Q: The target is a bacterial bacteriocin-protection protein: MKKRKTLDLQTREQWRAWLGQYHDAETEIWLVFHKRHTGRTSIGYNDAVEEALCFGWIDSIIRRLDDDRYARKFTPRKPDSKWSTANRRRYAVLKARGQLAPPGLKRAPTARSGDAPRPSASAVPRYIERALRSSPSAWKYFEQLAPSYRRMYIAWIDSAKRPETKERRLREALGLLAAGRKLGLK

The starting binder is a nanobody: QVQLQESGGGLVQPGGSLRLSCAASGDFSSVYGVGWYRQAPGHQRELVAVKFTGYPPYYTESVKGRFTISRDNARKMVYLQMNSLKPEDTAVYYCNAFLVRRSRGSYESYNYWGQGTQVTVSS

Co-folded model of the target and the binder:
């Protein structure tokens, strides 16, 4: 029986260090998670997925190790694998924050084959849509943008952590859209 | 084994600068990543900056453009240059070092923390 390579971590930075060193040398790794009753610290699942995406990796199956532990398998993402809605969102946020490493940039989501793009208006956060509709000229231009440019505006505004930053970005976006301009480098 | 000791904290006015230092002892050359975290009263410890060997550093959004992490392997030091300090930067700052070492048939992970240094930004 082939021995599984495992990694027992406390922080996402340790996981990022492993990925940075071994993402192109390994074909899989199993992250160990400690069950709640043990009181032991484990990397958070969302944090582990985010760092994996930064290096073009993805999680898959879960396996019980014993009464105290389980593990999740991580592997390189195949070029034509499907992207979940959640992982597309995570990737967009990570890209906007400048957290993607070169291998993660090379494994960007593509337009889903056979899937129609979701209407941008139905996917727009309510606070952003409300603000855009308050400016008819901004709303008109926004609706005319290609879906990718609409998503760039939304991601830039919605990725901000603080409410005051969201408001500043939203105000800037309204001005650019009203002037018929695309979002520049951010 | 790596041991970390921070210094350089203190009281500074808004807009001022501080340079935090973190002296390492032990096998610092094997460390793959270094970082700074901070914890304000009543808040969870948060990442401020991290530098991995072979990759550009990255920073939490609130400090981008103001803070610079650096590492001096010869002196076994990690630094955090903090410019344009704001009251919300007030916290205990922790130096962090970590490595993941390949062992035959497995991996070993290590995570080291200093005791922290206080930074207070107030007029």
């Amino acid at each position: 029986m082939k021995k599984r390579k495992t990694l027992d971590l406390q922080t996402r930075e340790q996981w990022r260090a492993w990925l940075g060193q071994y993402h192109d040398a390994e074909t899989e790794i199993w992250l160990v998670f400690h069950k709640r009753h043990t009181g032991r610290t484990s990397i958070g699942y969302n944090d582990a997925v985010e760092e994996a995406l930064c290096f073009g990796w993805i999680d898959s199956i879960i396996r019980r190790l014993d009464d105290d532990r389980y593990a999740r398998k991580f592997t390189p993402r195949k070029p034509d694998s499907k992207w979940s809605t959640a992982n597309r969102r995570r990737y967009a946020v990570l890209k906007a924050r400048g957290q993607l490493a070169p291998p993660g940039l090379k494994r960007a989501p593509t337009a889903r084959s056979g899937d129609a793009p979701r209407p941008s208006a139905s996917a727009v956060p309510r606070y952003i849509e409300r603000a855009l509709r308050s400016s008819p000229s901004a709303w008109k231009y926004f609706e005319q943008l290609a879906p990718s440019y609409r998503r760039m505006y939304i991601a830039w505004i919605d990725s901000a952590k603080r409410p005051e930053t969201k408001e500043r970005r939203l105000r800037e976006a309204l001005g650019l859209l009203a002037a018929g301009r695309k979002l520049g480098l951010k | 084994q790596v041991q970390l000791q921070e210094s350089g904290g203190g009281l500074v006015q808004p807009g001022g600068s501080l340079r935090l230092s973190c002296a390492a002892s032990g096998d610092f050359s094997s460390v793959y990543g270094v970082g700074w975290y901070r914890q304000a009263p009543g808040h969870q410890r948060e990442l401020v900056a991290v530098k991995f060997t072979g990759y550009p550093p990255y920073y939490t959004e609130s400090v981008k453009g103001r803070f610079t992490i650096s590492r001096d392997n010869a002196r076994k030091m990690v630094y955090l240059q903090m410019n344009s300090l704001k009251p919300e930067d007030t916290a205990v700052y922790y130096c962090n070092a970590f490595l993941v070492r390949r062992s035959r048939g497995s991996y070993e992970s290590y995570n080291y923390w200093g005791q922290g240094t206080q930074v207070t930004v107030s007029s």

Where do they meet?

A: The binder covers the target helix carrying E13, A17, W18 and Y22. Its CDR3 loop reaches target L7, E26 and I29, while CDR2 reaches target F55, Q99 and A101. Numbering is sequential along each chain, not an antibody scheme. All structures and binding effects here are computed predictions, not measurements.

Q: Each trial edits the best binder so far, called the reference. Binder Y55 touches target F55 and A101, Y58 touches target Q99, and F98 touches target E13 and A17. How does Y55->E/Y58->E/F98->Y affect recognition?

A: Predicted recognition suffers, and no reliable pose emerges. Two new acids near target E13 and E51 may be unwelcome, but the edits cannot be separated.

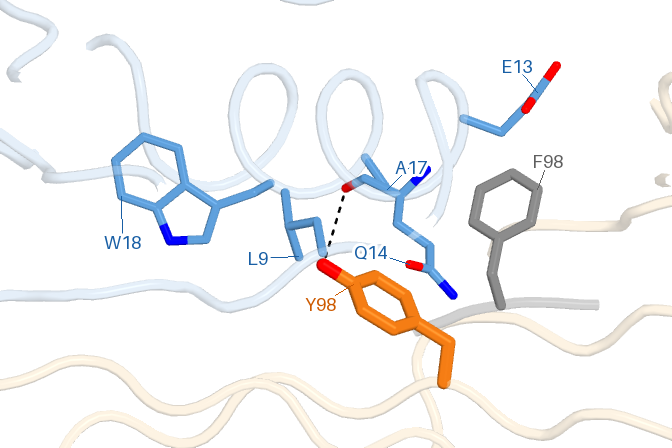
F98->Y, with the old side chain gray, the new one orange, and target L9, E13, Q14, A17 and W18 blue. Dashes in these pictures mark polar contacts in a single prediction; the description keeps to bonds found in a majority of the models.

Q: Does Y55->R/Y58->F, replacing the same tyrosines beside target F55, A101 and Q99, strengthen the hold?

A: No, predicted binding gets weaker, and the binder's placement is uncertain. Arginine may suit that nonpolar patch poorly, though position 58 also loses its hydroxyl.

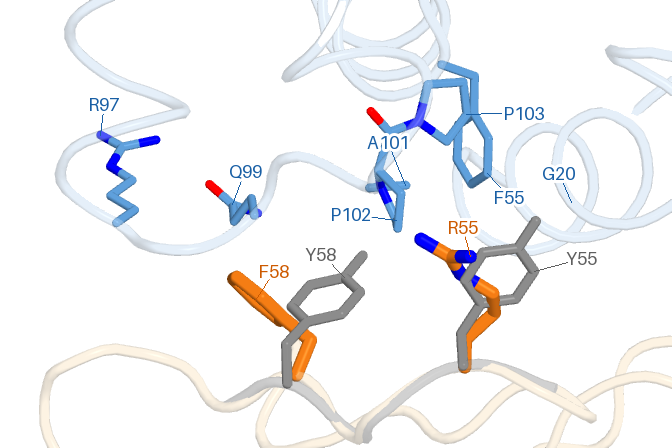
Y55->R/Y58->F laid onto the reference pose, near target F55, Q99 and A101.

Q: Binder S109 only grazes target D8, L9 and Q14. Would changing it along with those tyrosines, in Y55->V/Y58->S/S109->T, make binding worse or better?

A: Neither, as modelled, so the reference stays. V55 keeps target A101, S58 has no stable partner, and T109 meets target L9. Binder V100 gains target A17 and Y22, while binder Y37 loses its hydrogen bond to target E13. Both tyrosines seem replaceable.

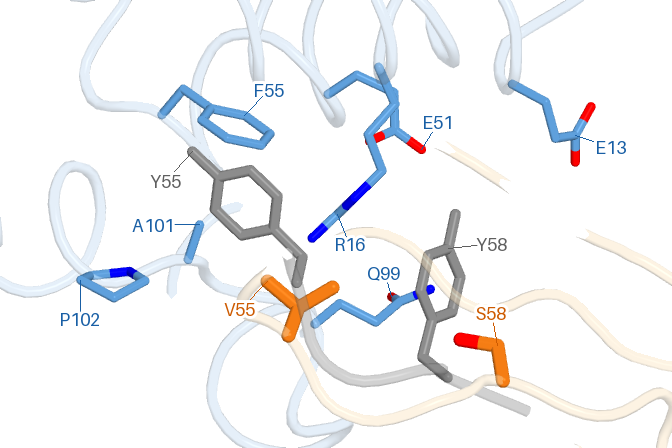
Y55->V/Y58->S near target R16, F55, Q99 and A101.

Q: Binder Y107 nestles among target L7, W18, Y22, E26 and I29, hydrogen-bonding to E26. Which direction does binding move with Y107->I?

A: Sharply downward in the prediction, with no dependable pose. Isoleucine is hydrophobic, but probably cannot fill this pocket as a broad, flat ring does.

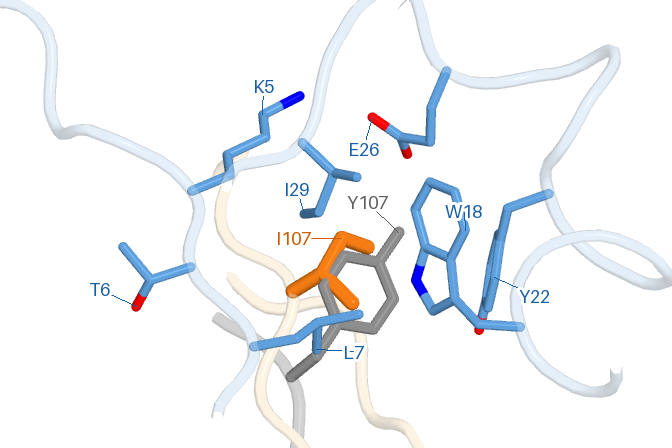
Y107->I among target L7, W18, Y22, E26 and I29.

Q: Binder R102 rests on target Y22 and forms a salt bridge with E26, while binder G105 skims target K5. Claim: R102->H/G105->D and the reference bind about equally. True or false?

A: False; the variant is predicted to bind far worse, with no clear placement. Histidine, shorter and mostly neutral, probably gives up the salt bridge, and aspartate may strain the loop.

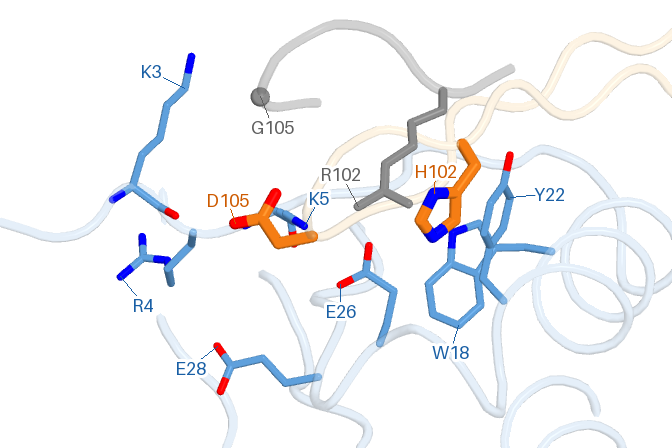
R102->H/G105->D laid onto the reference pose, near target K5, Y22 and E26.

Q: I'm curious whether G105->S alone, at that faint contact with target K5, leaves the target bound more firmly.

A: No, far less firmly in the model, and the pose is unresolved. So light a contact does not explain this. Perhaps the loop needs a backbone turn that glycine makes most easily.

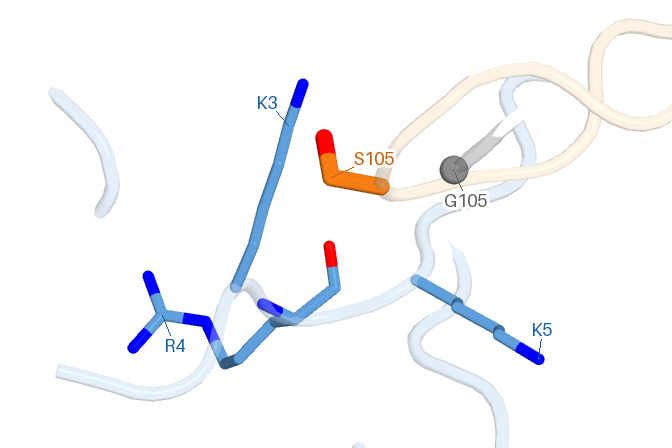
G105->S laid onto the reference pose, near target K3, R4 and K5.

Q: Binder Y58 touches target Q99, Y107 fills the pocket by target W18, and S109 brushes target L9. What does Y58->Q/Y107->G/S109->L do to recognition?

A: Predicted recognition suffers greatly, leaving no trustworthy contacts. Emptying the pocket is the likeliest cause, given the isoleucine result, although the other edits may contribute.

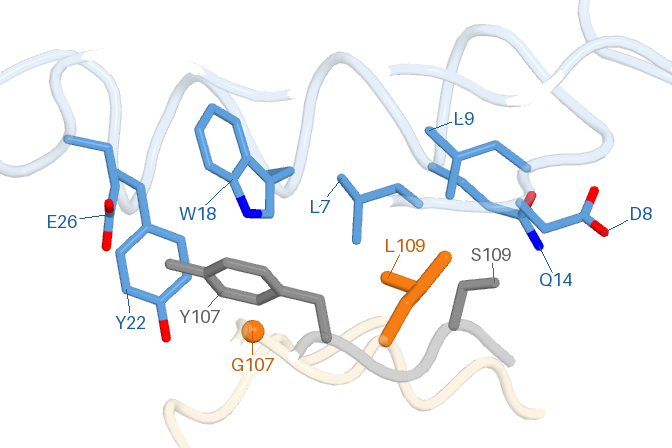
Y107->G/S109->L near target L7, L9, W18 and Y22.

Q: Does R102->M, replacing the arginine against target Y22 and E26, strengthen binding?

A: No, computed binding gets much weaker, and the binder finds no settled position. Methionine is long but uncharged, which suggests that pairing with target E26 matters.

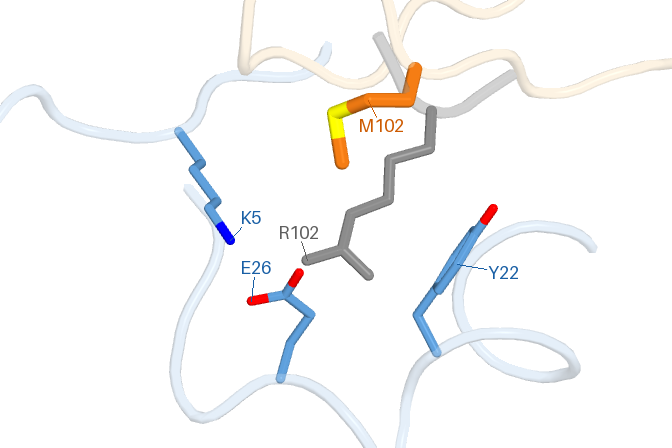
R102->M laid onto the reference pose, near target K5, Y22 and E26.

Q: Binder Y32 lies on target A17 and Q21, and Y107 hydrogen-bonds to target E26 from its pocket. Would Y32->F/Y107->F be worse or better?

A: Better, by prediction, and it becomes the reference. F32 adds target G20. F107 keeps target W18, Y22, E26 and I29 but loses L7 and the hydrogen bond, while binder V100 gains target Y22. The rings seem to matter more than the hydroxyls, though neither edit earns sole credit.

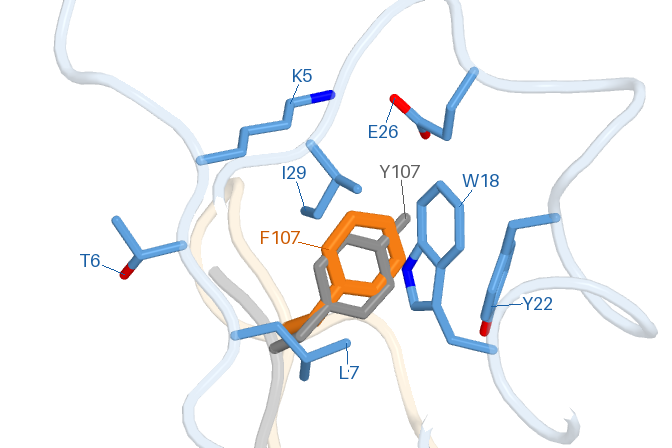
Y107->F among target L7, W18, Y22, E26 and I29.

Q: Binder V100 sits against target A17, W18 and Y22, with backbone hydrogen bonds to Q21 and Y22. Binder F107 occupies the adjoining pocket. Which way does binding move with V100->G/F107->M?

A: Steeply downward, as computed, with no convincing pose. Glycine removes a side chain and methionine replaces a ring, probably stripping the cover from target W18 and Y22.

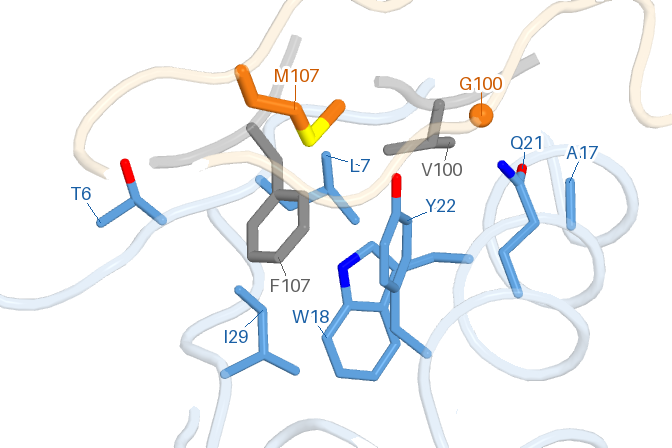
V100->G/F107->M laid onto the reference pose, near target A17, W18 and Y22.

Q: Flanking that pocket ring, binder G105 and S109 lightly brush target K5 and L9 respectively. Claim: G105->W/F107->L/S109->V binds about as well as the reference. True or false?

A: False; predicted binding is far worse and the arrangement unclear. Losing the glycine or the ring could suffice, since each loss is costly alone in earlier trials.

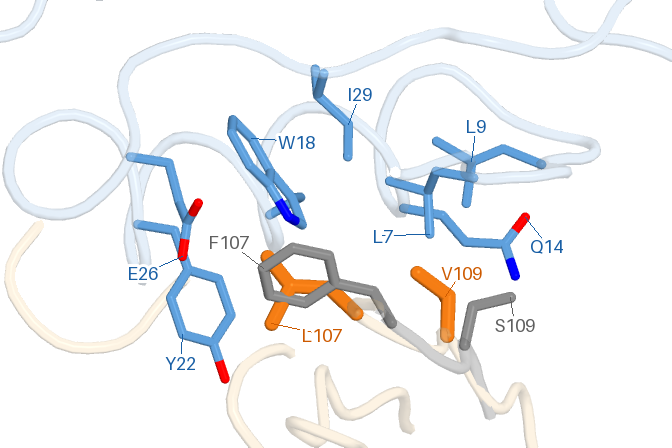
F107->L/S109->V laid onto the reference pose, near target L9, W18 and Y22.

Q: Binder Y55 now touches target G20, F55, A101 and P102. I wonder whether Y55->E holds the target more firmly.

A: No, about as firmly in the model, so the reference stays. E55 forms a salt bridge with target R16 and touches A17. Binder F32 trades target G20 for W18 and F98 gains target L9 and Q14, while binder F52 and Y58 lose target R16 and Q99 respectively. Gains and losses apparently cancel.

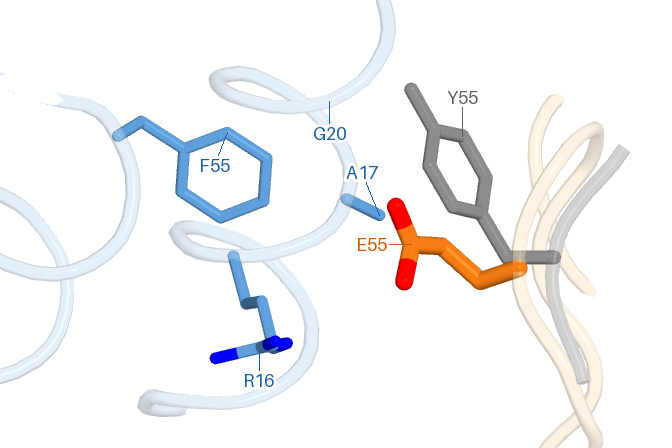
Y55->E, with the old binder laid onto the new pose, near target R16, A17, G20 and F55.

Q: Binder F32 covers target A17, G20 and Q21, and S109 hardly reaches target D8, L9 and Q14. How does F32->V/S109->D affect recognition?

A: Predicted recognition suffers badly, and no pose is credible. Valine may be too short to cover the helix, or aspartate may repel target D8.

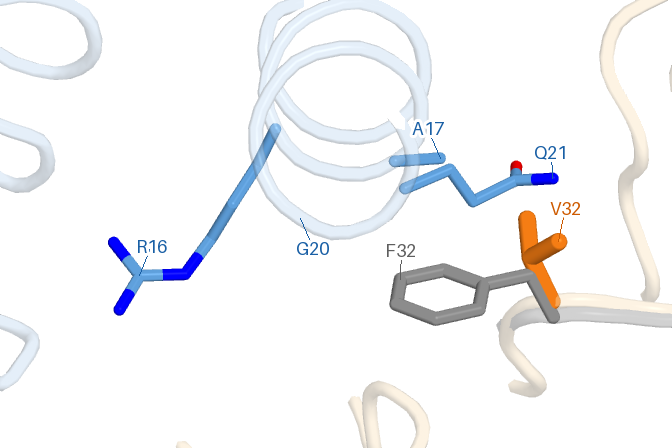
F32->V laid onto the reference pose, near target A17, G20 and Q21.

Q: Does G105->R/S109->G, at those glancing contacts with target K5 and L9, strengthen the hold?

A: No, modelled binding gets weaker. R105 sits near the likewise positive target K3, G109 makes no lasting contact, and binder V100 loses its packing against target Y22. Repulsion or an altered loop shape could be responsible.

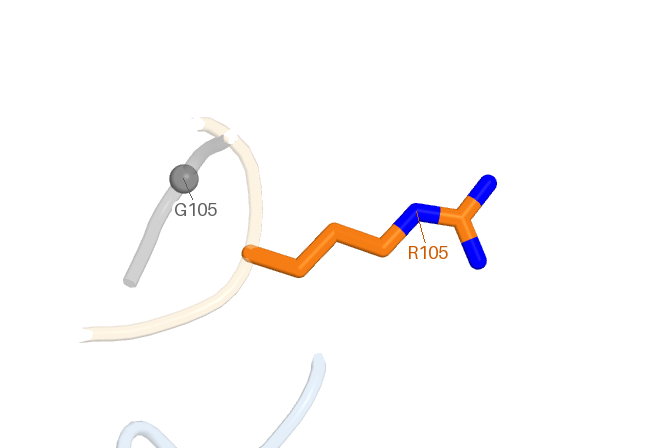
G105->R, with no target residue close enough to be drawn.

Q: Binder Y58 touches target Q99, V100 lies on target A17, W18 and Y22, and S103 has no steady partner. Would Y58->R/V100->I/S103->V be worse or better?

A: Better, as predicted, and all three edits carry forward. R58 forms a salt bridge with target E51 and lies against R16, despite the nearby positive charges of target R12 and R16. I100 keeps valine's contacts, V103 stays unengaged, and binder S106 loses a hydrogen bond to the backbone of target T6. The salt bridge or isoleucine's extra bulk may supply the gain.

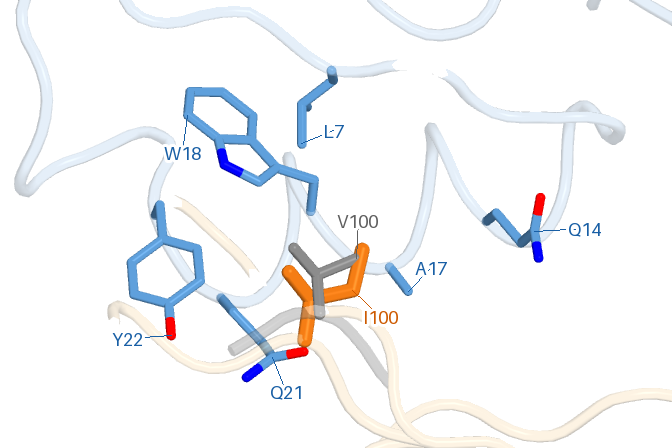
V100->I near target A17, W18, Q21 and Y22.

Q: Binder G33, in CDR1, has no consistent target contact. Which direction does binding move with G33->T?

A: Upward in the prediction, making this the reference. T33 just grazes target A17, binder F98 gains target Q14, and I100 loses target A17. These small shifts explain little; threonine may steady the backbone beside binder F32.

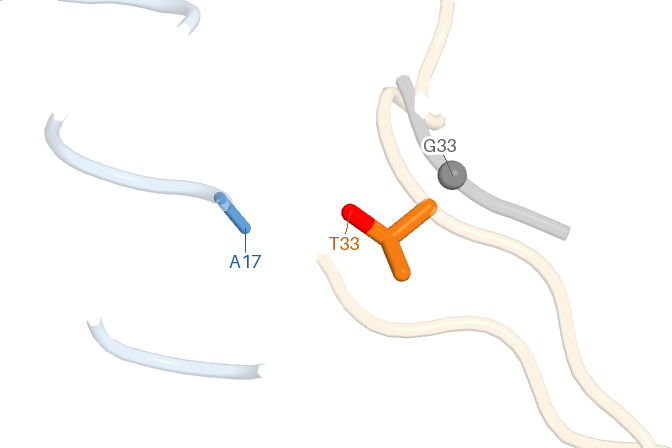
G33->T beside target A17.

Q: Binder F32 lies on target A17, G20 and Q21, while R102 touches target Y22 and pairs with E26. Claim: F32->Y/R102->K and the reference bind about equally. True or false?

A: True, as computed, so the reference stays. Y32 keeps the same contacts. K102 leaves target Y22 and nears the positive target K5, but retains the salt bridge. Set against methionine's result, this suggests that charge is what position 102 needs.

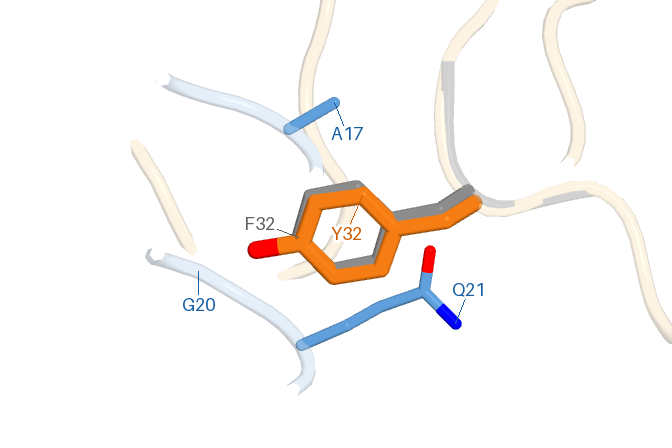
F32->Y against target A17, G20 and Q21.

Q: Binder R58 pairs with target E51, close to target R12 and R16. I'm curious whether R58->Q binds more firmly.

A: No, just as firmly by prediction, and arginine stays. Q58 still touches target R16, shedding both attraction and repulsion, which may offset each other. Binder Y55 gains a hydrogen bond to the backbone of target G20, and F107 gains target K5.

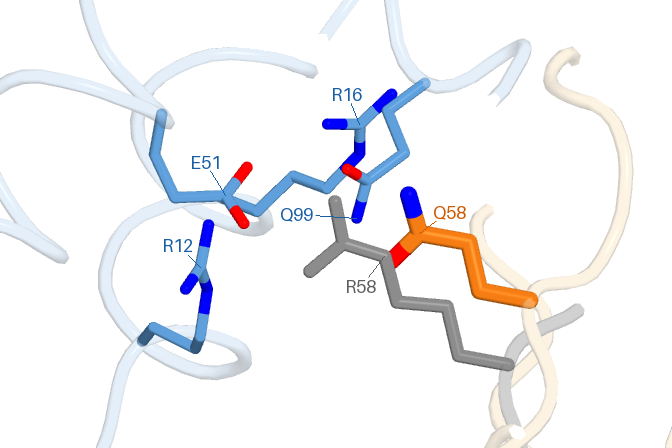
R58->Q near target R12, R16, E51 and Q99.

Q: Which design is best overall?

A: The one carrying Y32->F/G33->T/Y58->R/V100->I/S103->V/Y107->F. It is predicted to bind far better than the start, with a confidently modelled interface. Its sequence is: QVQLQESGGGLVQPGGSLRLSCAASGDFSSVFTVGWYRQAPGHQRELVAVKFTGYPPRYTESVKGRFTISRDNARKMVYLQMNSLKPEDTAVYYCNAFLIRRVRGSFESYNYWGQGTQVTVSS

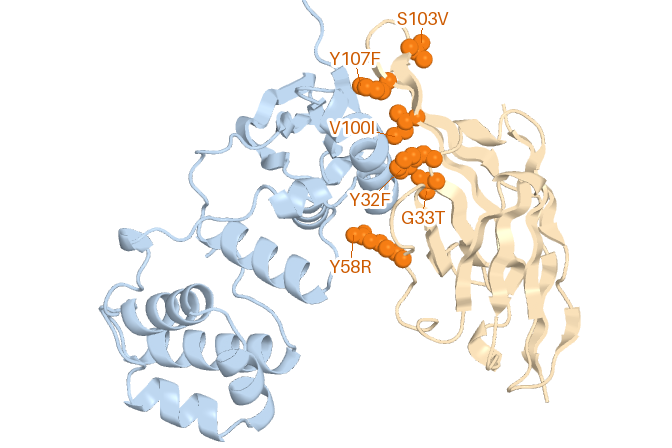
The final complex, with the target pale blue, the binder pale orange, and side chains that differ from the start as orange spheres.

Q: What does this target want from a binder?

A: The predictions favor a CDR3 built around target W18, Y22 and E26. That means an aromatic ring at binder position 107, with no need for a hydroxyl, a branched hydrophobic residue at 100, a positive charge at 102, and glycine at 105. In CDR1, they favor a ring at 32 over target A17, G20 and Q21, with threonine beside it at 33. Binder L47, F52 and F98 also line the helix, though no trial isolates their value.

Binder positions 55 and 58 are more forgiving: glutamate matches tyrosine at 55, and glutamine matches arginine at 58. The changes to avoid are those that accompany the largest predicted losses: replacing the ring at 107 with a nonaromatic residue, neutralizing 102, or giving 105 a side chain. Shrinking 32 or 100 also looks risky, although that evidence comes only from combined edits.